# Designing a minibinder against a DUF1801 protein

The target is a DUF1801 domain-containing protein from a Paracoccaceae bacterium.

Target sequence: MLLDPHRLEEQLREATAIDTGVRDAYLTFAHARFPGETTVRPAGHGYIERELRFEAKGDWLYSAVLNQKWVLWYFRKPALNAGLIDPGETKERFPVSEETSRGEIKLRVRGSAEALAVLKWVGAE

Starting binder: HESRADYEARLETKRLAHEALDEISEAGGDVKDHFGFLKELAKLPPATALRRLREWIAAWRARQ

In silico complex, binder last:
């Protein structure tokens, strides 16, 4: 469930130079529907943080960071450690994904179709 | 109300921060490694934040 939709509107208003496909991907992630109690929170302030935080039961599972040319999707450590996301299977499904210096898996998403594929992978719609 | 100079510096700092994050991501870097620095910039007066951001961008580019 999306928390704080006013903050999402502010993020999008400030991001007027974003490619339309990337904007659509971010909105697709923001409106994701999970079968459980996962919430989506627009995060950031000041100059730099246009992010959606996907949280369940105190765990920050996934992140979507809005850039001009793509949305950076992250499978975060709590999701990996809980066994919600298998790194090997994720790499096979998304071969272009990369391991970050923090031990997370990131993926560049450029449109709604790719965003929906990621959401389907994590059990959301 | 914010002064015109502060307003313009704040807008320019925001624009440059987003351009820098895109440039870092394009170069293969992880933008999240820089969020701490950029959060600290948001606590500074806009003109100071802009100057420090420009210095930081220049330093980052020199190491690429």
């Amino acid at each position: 469930m999306l928390l704080d939709p006013h903050r999402l509107e502010e993020q999008l208003r400030e991001a007027t130079a974003i490619d339309t496909g990337v904007r659509d991907a971010y909105l697709t992630f923001a409106h994701a529907r999970f079968p459980g109690e996962t919430t989506v929170r627009p995060a950031g302030h000041g100059y730099i943080e246009r992010e959606l935080r996907f949280e369940a039961k105190g765990d920050w599972l996934y992140s979507a960071v809005l850039n001009q040319k793509w949305v950076l999707w992250y499978f975060r450590k709590p999701a990996l450690n809980a066994g919600l996301i298998d790194p090997g299977e994720t790499k096979e499904r998304f071969p272009v994904s990369e391991e970050t210096s923090r031990g997370e898996i990131k993926l560049r998403v450029r449109g709604s179709a790719e965003a929906l594929a990621v959401l389907k992978w994590v059990g959301a719609e | 109300h914010e002064s015109r100079a502060d307003y313009e510096a704040r807008l320019e700092t925001k624009r440059l921060a987003h351009e820098a994050l895109d440039e870092i991501s394009e170069a293969g870097g992880d933008v999240k490694d820089h969020f701490g620095f950029l959060k600290e910039l948001a606590k500074l007066p806009p003109a100071t934040a802009l100057r420090r951001l420009r210095e930081w961008i220049a330093a980052w580019r020199a190491r690429q």

All structures and outcomes here come from computation, not from laboratory measurement.

## Trial 1: A17R/D22E/K32I

Binder Ala17 and Asp22 sit in helix 1, and Lys32 in helix 2. The starting design has no reliable pose from which to read contacts. The variant ranks lower and is equally unplaced, so contacts cannot explain the result. The start remains the baseline, the design to beat.

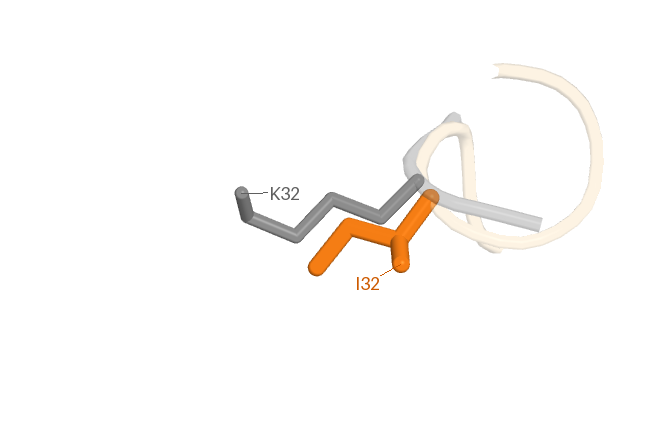
K32I, with the old side chain gray and the new orange; target residues, otherwise blue, are too distant to draw. Each close-up shows one of several predicted models, with close polar atoms joined by dashes; only those that persist from model to model count as bonds in the text.

## Trial 2: S25T/K32Y/L38M

Binder Ser25 (helix 1), Lys32 and Leu38 (helix 2) have no assignable partners. Predicted affinity rises, and these swaps enter the baseline.

A pose emerges. Thr25 meets target Leu72, and Met38 meets target Tyr47 and Ile48. Tyr32 nestles against target Trp60, Val65 and Tyr74 and hydrogen-bonds to Ser63. Its ring and hydroxyl plausibly suit this mixed patch, though no swap is isolated.

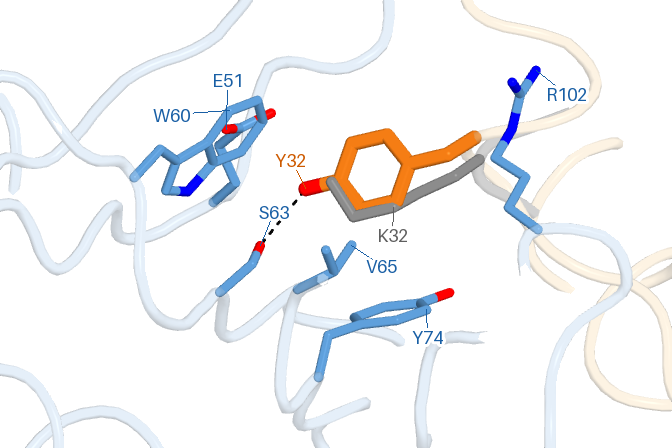
K32Y beside target Trp60, Ser63, Val65 and Tyr74.

## Trial 3: T13Y/G29Y/F35H

Binder Thr13 touches target Tyr47, the backbone of loop residue Gly29 bonds to target Lys106, and Phe35 rests against target His45 and Ile48. The modelled interface deteriorates. Neither new tyrosine makes firm contact, and His35 keeps only target His45, so lost packing may contribute.

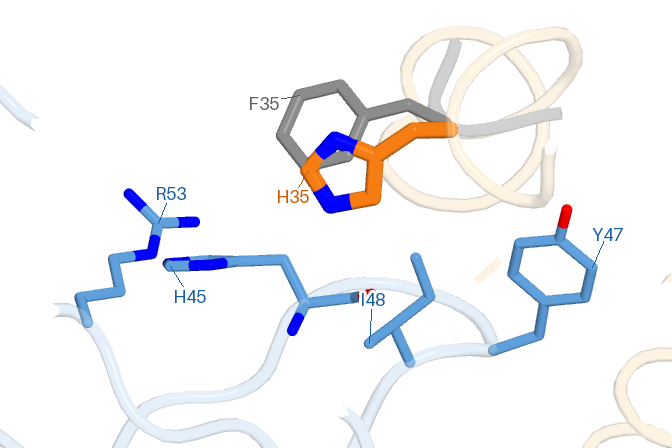
F35H beside target His45, Tyr47 and Ile48.

## Trial 4: K14L/L21Y/E26I

In binder helix 1, Lys14 pairs with target Glu14 and Glu49, Leu21 grazes target Ile48, and Glu26 pairs with target Lys69. This variant is predicted to bind far worse and has no dependable pose. Removing salt bridges is a possible cause, as is the added bulk at 21.

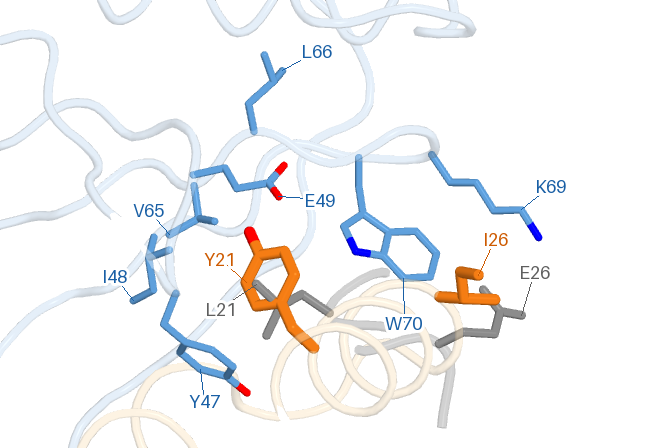
L21Y/E26I with target Tyr47, Ile48, Lys69 and Trp70.

## Trial 5: A42I

Ala42, in binder helix 2, lies against target Gly46. Predicted affinity falls. Ile42 also reaches target Tyr47, but binder Met38 loses target Ile48. The branched side chain may disturb the neighbouring fit.

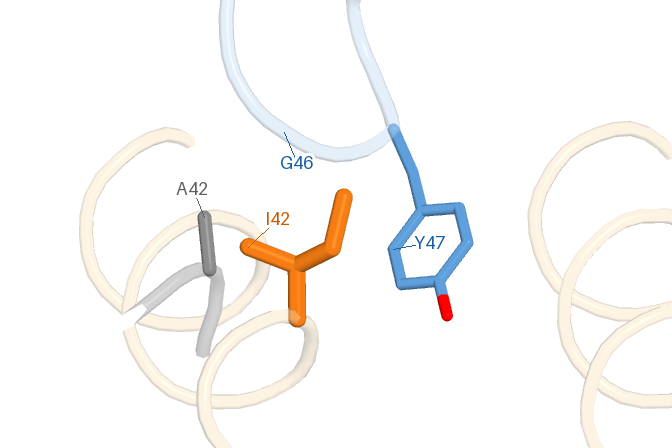
A42I beside target Gly46 and Tyr47.

## Trial 6: L21F/D22E/Y32R

Binder Leu21 skims target Ile48, Asp22 bonds to the backbone of target Gln68, and Tyr32 occupies the target's aromatic patch. The design ranks far lower, with no trustworthy pose. Arginine probably replaces the ring poorly, although the other swaps may share responsibility.

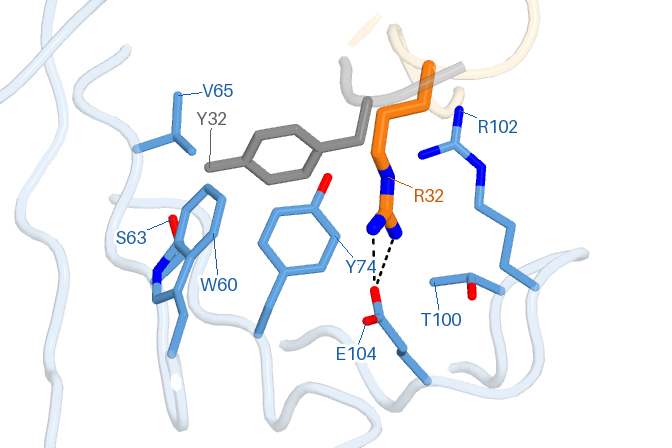
Y32R with target Trp60, Ser63, Val65 and Tyr74.

## Trial 7: T13I/D33I

Binder Thr13 contacts target Tyr47, while Asp33 hydrogen-bonds to target Ser101 and forms a salt bridge with Arg102. Predicted affinity falls sharply, and the pose becomes uncertain. Isoleucine cannot reproduce the aspartate's polar bonds, which may be part of the cost.

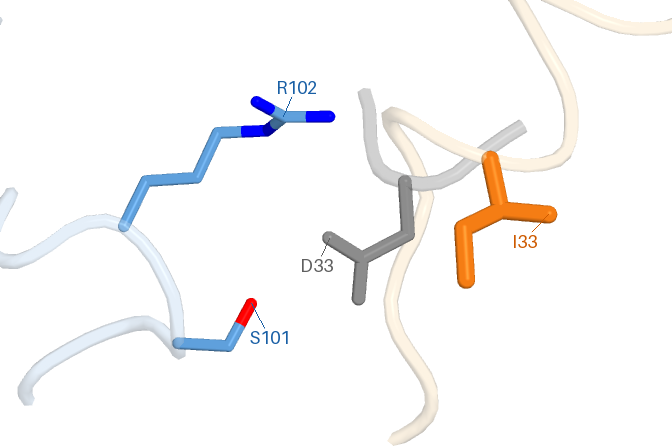
D33I with target Ser101 and Arg102.

## Trial 8: D30E

Asp30, in the binder loop, hydrogen-bonds to target Tyr74 and touches Thr100. The modelled interface improves greatly, and D30E joins the baseline.

Glu30 keeps the Tyr74 bond and adds a salt bridge to target Lys106, probably because its extra methylene extends the charge's reach. Elsewhere, binder His18 gains bonds to the target backbone, while Lys14 loses target Tyr47 and Glu49.

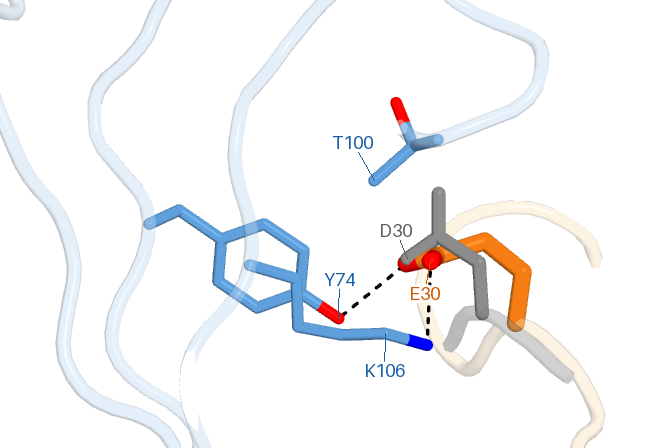
D30E beside target Tyr74, Thr100 and Lys106.

## Trial 9: H18F/M38R

Binder His18 bonds to the backbone of target Tyr47 and Glu49, and Met38 leans on target Ile48. The variant is predicted to bind much more weakly and cannot be placed reliably. Phenylalanine removes hydrogen bonding and arginine brings charge to a nonpolar contact; either could be responsible.

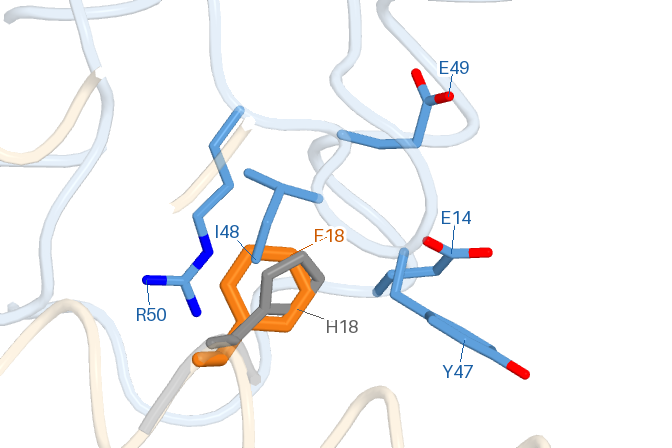
H18F with target Tyr47, Ile48, Glu49 and Arg50.

## Trial 10: T25D

Binder Thr25 hydrogen-bonds to target Asn67 and Trp70 and touches Leu72. The swap ranks lower. Asp25 gains salt bridges to target Lys106 and Arg108, but the Asn67 bond disappears, as do binder His18's bonds to the target backbone. Those losses, and the cost of partly burying a charge, may outweigh the gains.

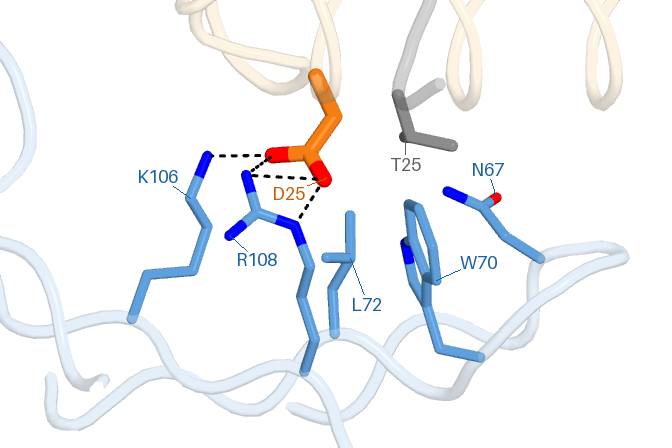
T25D beside target Asn67, Trp70, Leu72, Lys106 and Arg108.

## Trial 11: T25D/E30D/K39A

Binder Thr25 bonds to target Asn67 and Trp70, Glu30 to target Tyr74 and Lys106, and Lys39 touches target His45. The combination is predicted to bind worse. Asp25 again pairs with target Lys106 and Arg108, but Asp30 and Ala39 hardly reach the target. The new bridges apparently fail to compensate.

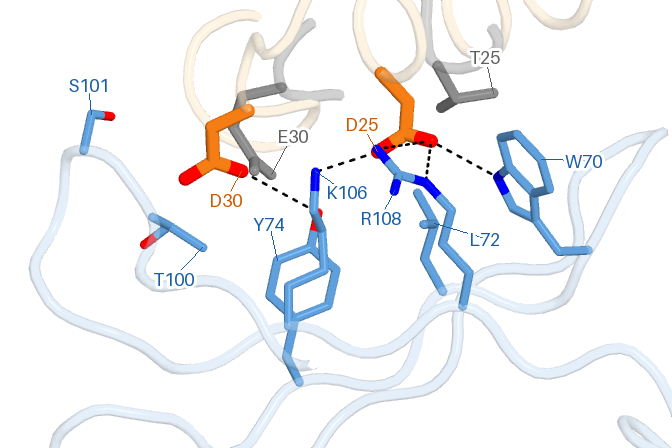
T25D/E30D with target Trp70, Tyr74, Lys106 and Arg108.

## Trial 12: Y32F/M38L

In the baseline, binder Tyr32 hydrogen-bonds to target Glu51 and Ser63, and Met38 contacts target Ile48. The modelled interface deteriorates badly. Leu38 retains its partner. Phe32 keeps target Trp60 and Tyr74 but loses Val65 and the hydrogen bonds. The missing hydroxyl is the likelier cause, though it is not tested alone.

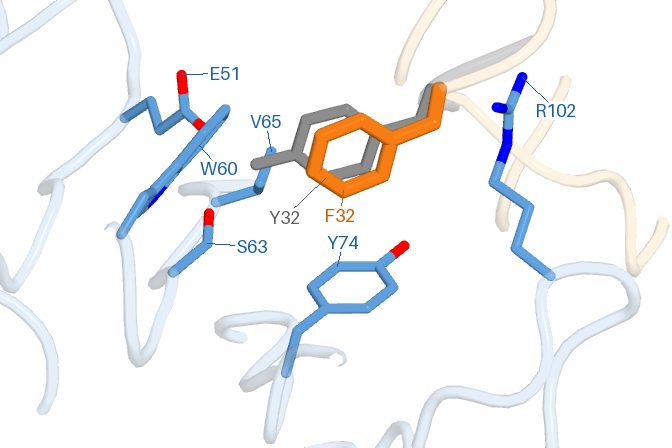
Y32F beside target Glu51, Trp60, Ser63 and Tyr74.

## Trial 13: D22Q/Y32N/F35N

Binder Asp22 pairs with target Arg50, Tyr32 covers the aromatic patch, and Phe35 touches target His45. Predicted affinity falls steeply, and no clear pose remains. Giving up a charge and both rings probably removes too much support.

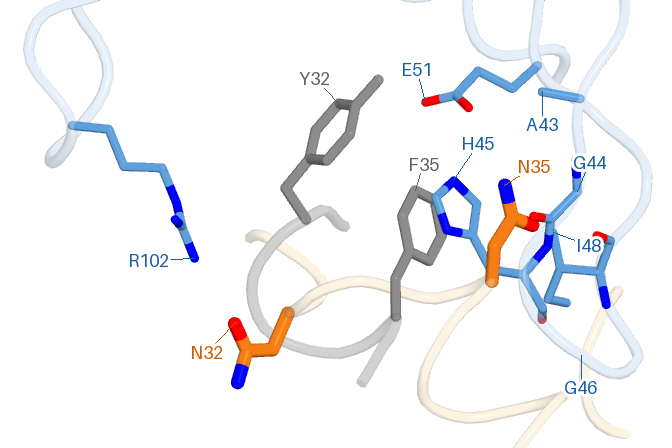
Y32N/F35N with target His45, Ile48, Glu51 and Arg102.

## Trial 14: K14L/D33N/A49Y

Binder Lys14 and Asp33 form salt bridges with target Glu14 and Arg102, respectively; Ala49, in helix 3, touches target Tyr47. The variant ranks much lower, its placement unresolved. As in trials 4 and 7, lost charge pairs are suspects, but accompanying swaps prevent a firm conclusion.

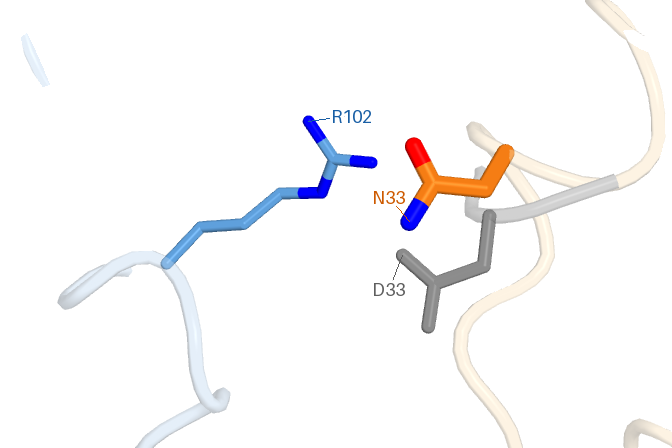
D33N with target Arg102.

## Trial 15: H18R

Besides bonding to the target backbone, binder His18 fits against target Ile48 and Arg50. With arginine, the design is predicted to bind far worse and loses its defined pose. A long, positive side chain may be crowded here or repelled by target Arg50.

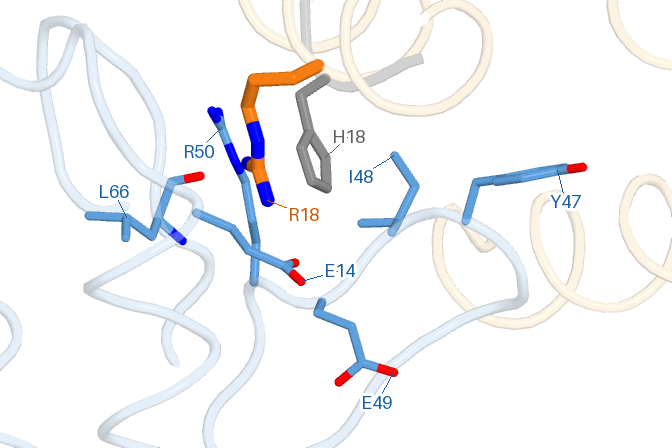
H18R with target Tyr47, Ile48, Glu49 and Arg50.

## Trial 16: L41F

Leu41, in binder helix 2, rests on target Tyr47. Predicted affinity falls a long way. There is no reliable pose to show why, but the larger, rigid ring may not fit.

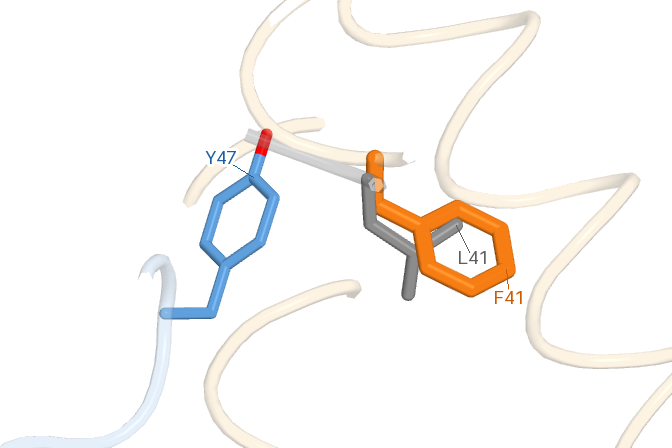
L41F with target Tyr47.

## Trial 17: E26P/Y32R/P46L

Binder Glu26 pairs with target Lys69, Tyr32 sits on the aromatic patch, and Pro46 in helix 3 brushes target Tyr47. This design ranks far lower and has no settled placement. Proline may distort helix 1 while removing a salt bridge, and the ring at 32 is again missing.

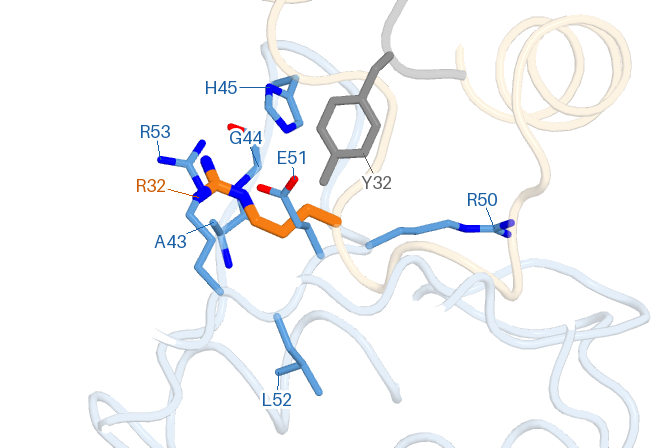
Y32R with target His45, Arg50, Glu51 and Arg53.

## Trial 18: H18N/K39D

Binder His18 bonds to the backbone of target Tyr47 and Glu49, while Lys39 lies against target His45. The variant is predicted to bind much more tightly, and both swaps are kept.

Asn18 hydrogen-bonds to target Arg50 instead and still touches Ile48. Asp39 bonds to target His45 and the Gly46 backbone. Binder Phe35 gains target Val65, although Thr25 loses target Leu72 and Arg108. Short hydrogen-bond acceptors seem to suit both sites, but their contributions cannot be separated.

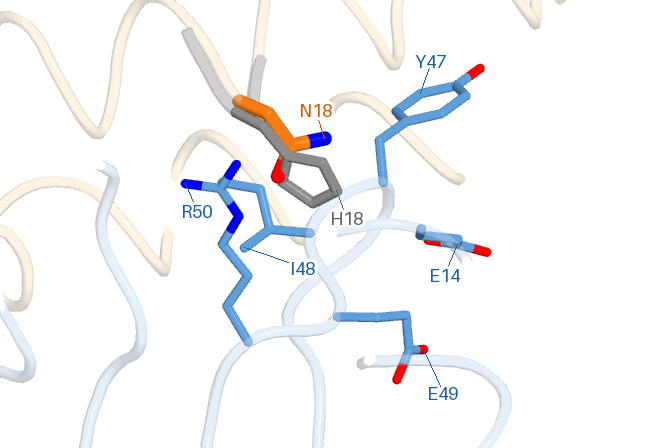
H18N beside target Tyr47, Ile48, Glu49 and Arg50.

## The resulting design

The best design carries H18N/S25T/D30E/K32Y/L38M/K39D. It ranks far higher than the start and has a confidently predicted interface.

Final sequence: HESRADYEARLETKRLANEALDEITEAGGEVYDHFGFMDELAKLPPATALRRLREWIAAWRARQ

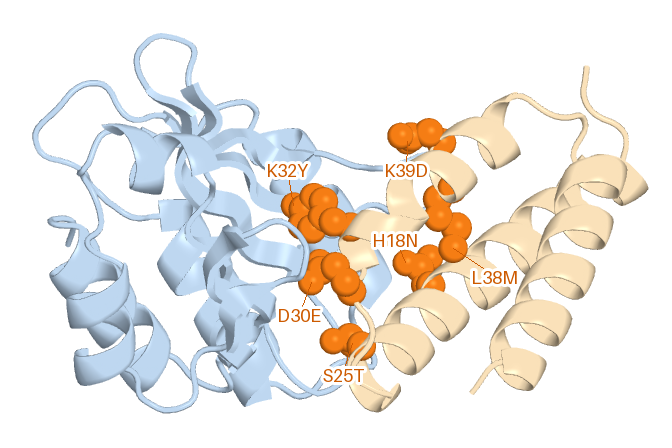
The whole complex, with the target pale blue, the binder pale orange and side chains that differ from the start as orange spheres.

## What this target wants from a binder

The predictions favor tyrosine at binder position 32, with a ring for target Trp60, Val65 and Tyr74 and a hydroxyl for Glu51 and Ser63. Glutamate at 30, long enough to reach target Lys106, is the clearest individual gain. Asn18 and Asp39 are favored as a pair, facing target Arg50 and His45, and neutral Thr25 is preferred to aspartate beside target Trp70.

The best model also keeps binder Lys14, Asp22, Glu26 and Asp33 opposite target Glu14, Arg50, Lys69 and Arg102, respectively, though these positions change only in combined swaps. Binder Phe35, Met38, Leu41 and Ala42 supply nonpolar packing along the target loop from His45 to Ile48.

The predictions argue against extra bulk at 41 or 42, arginine at 18 and, less directly, removing the charge pairs or Tyr32's hydroxyl. As A42I and T25D suggest, a new contact has to be weighed against what its neighbours lose.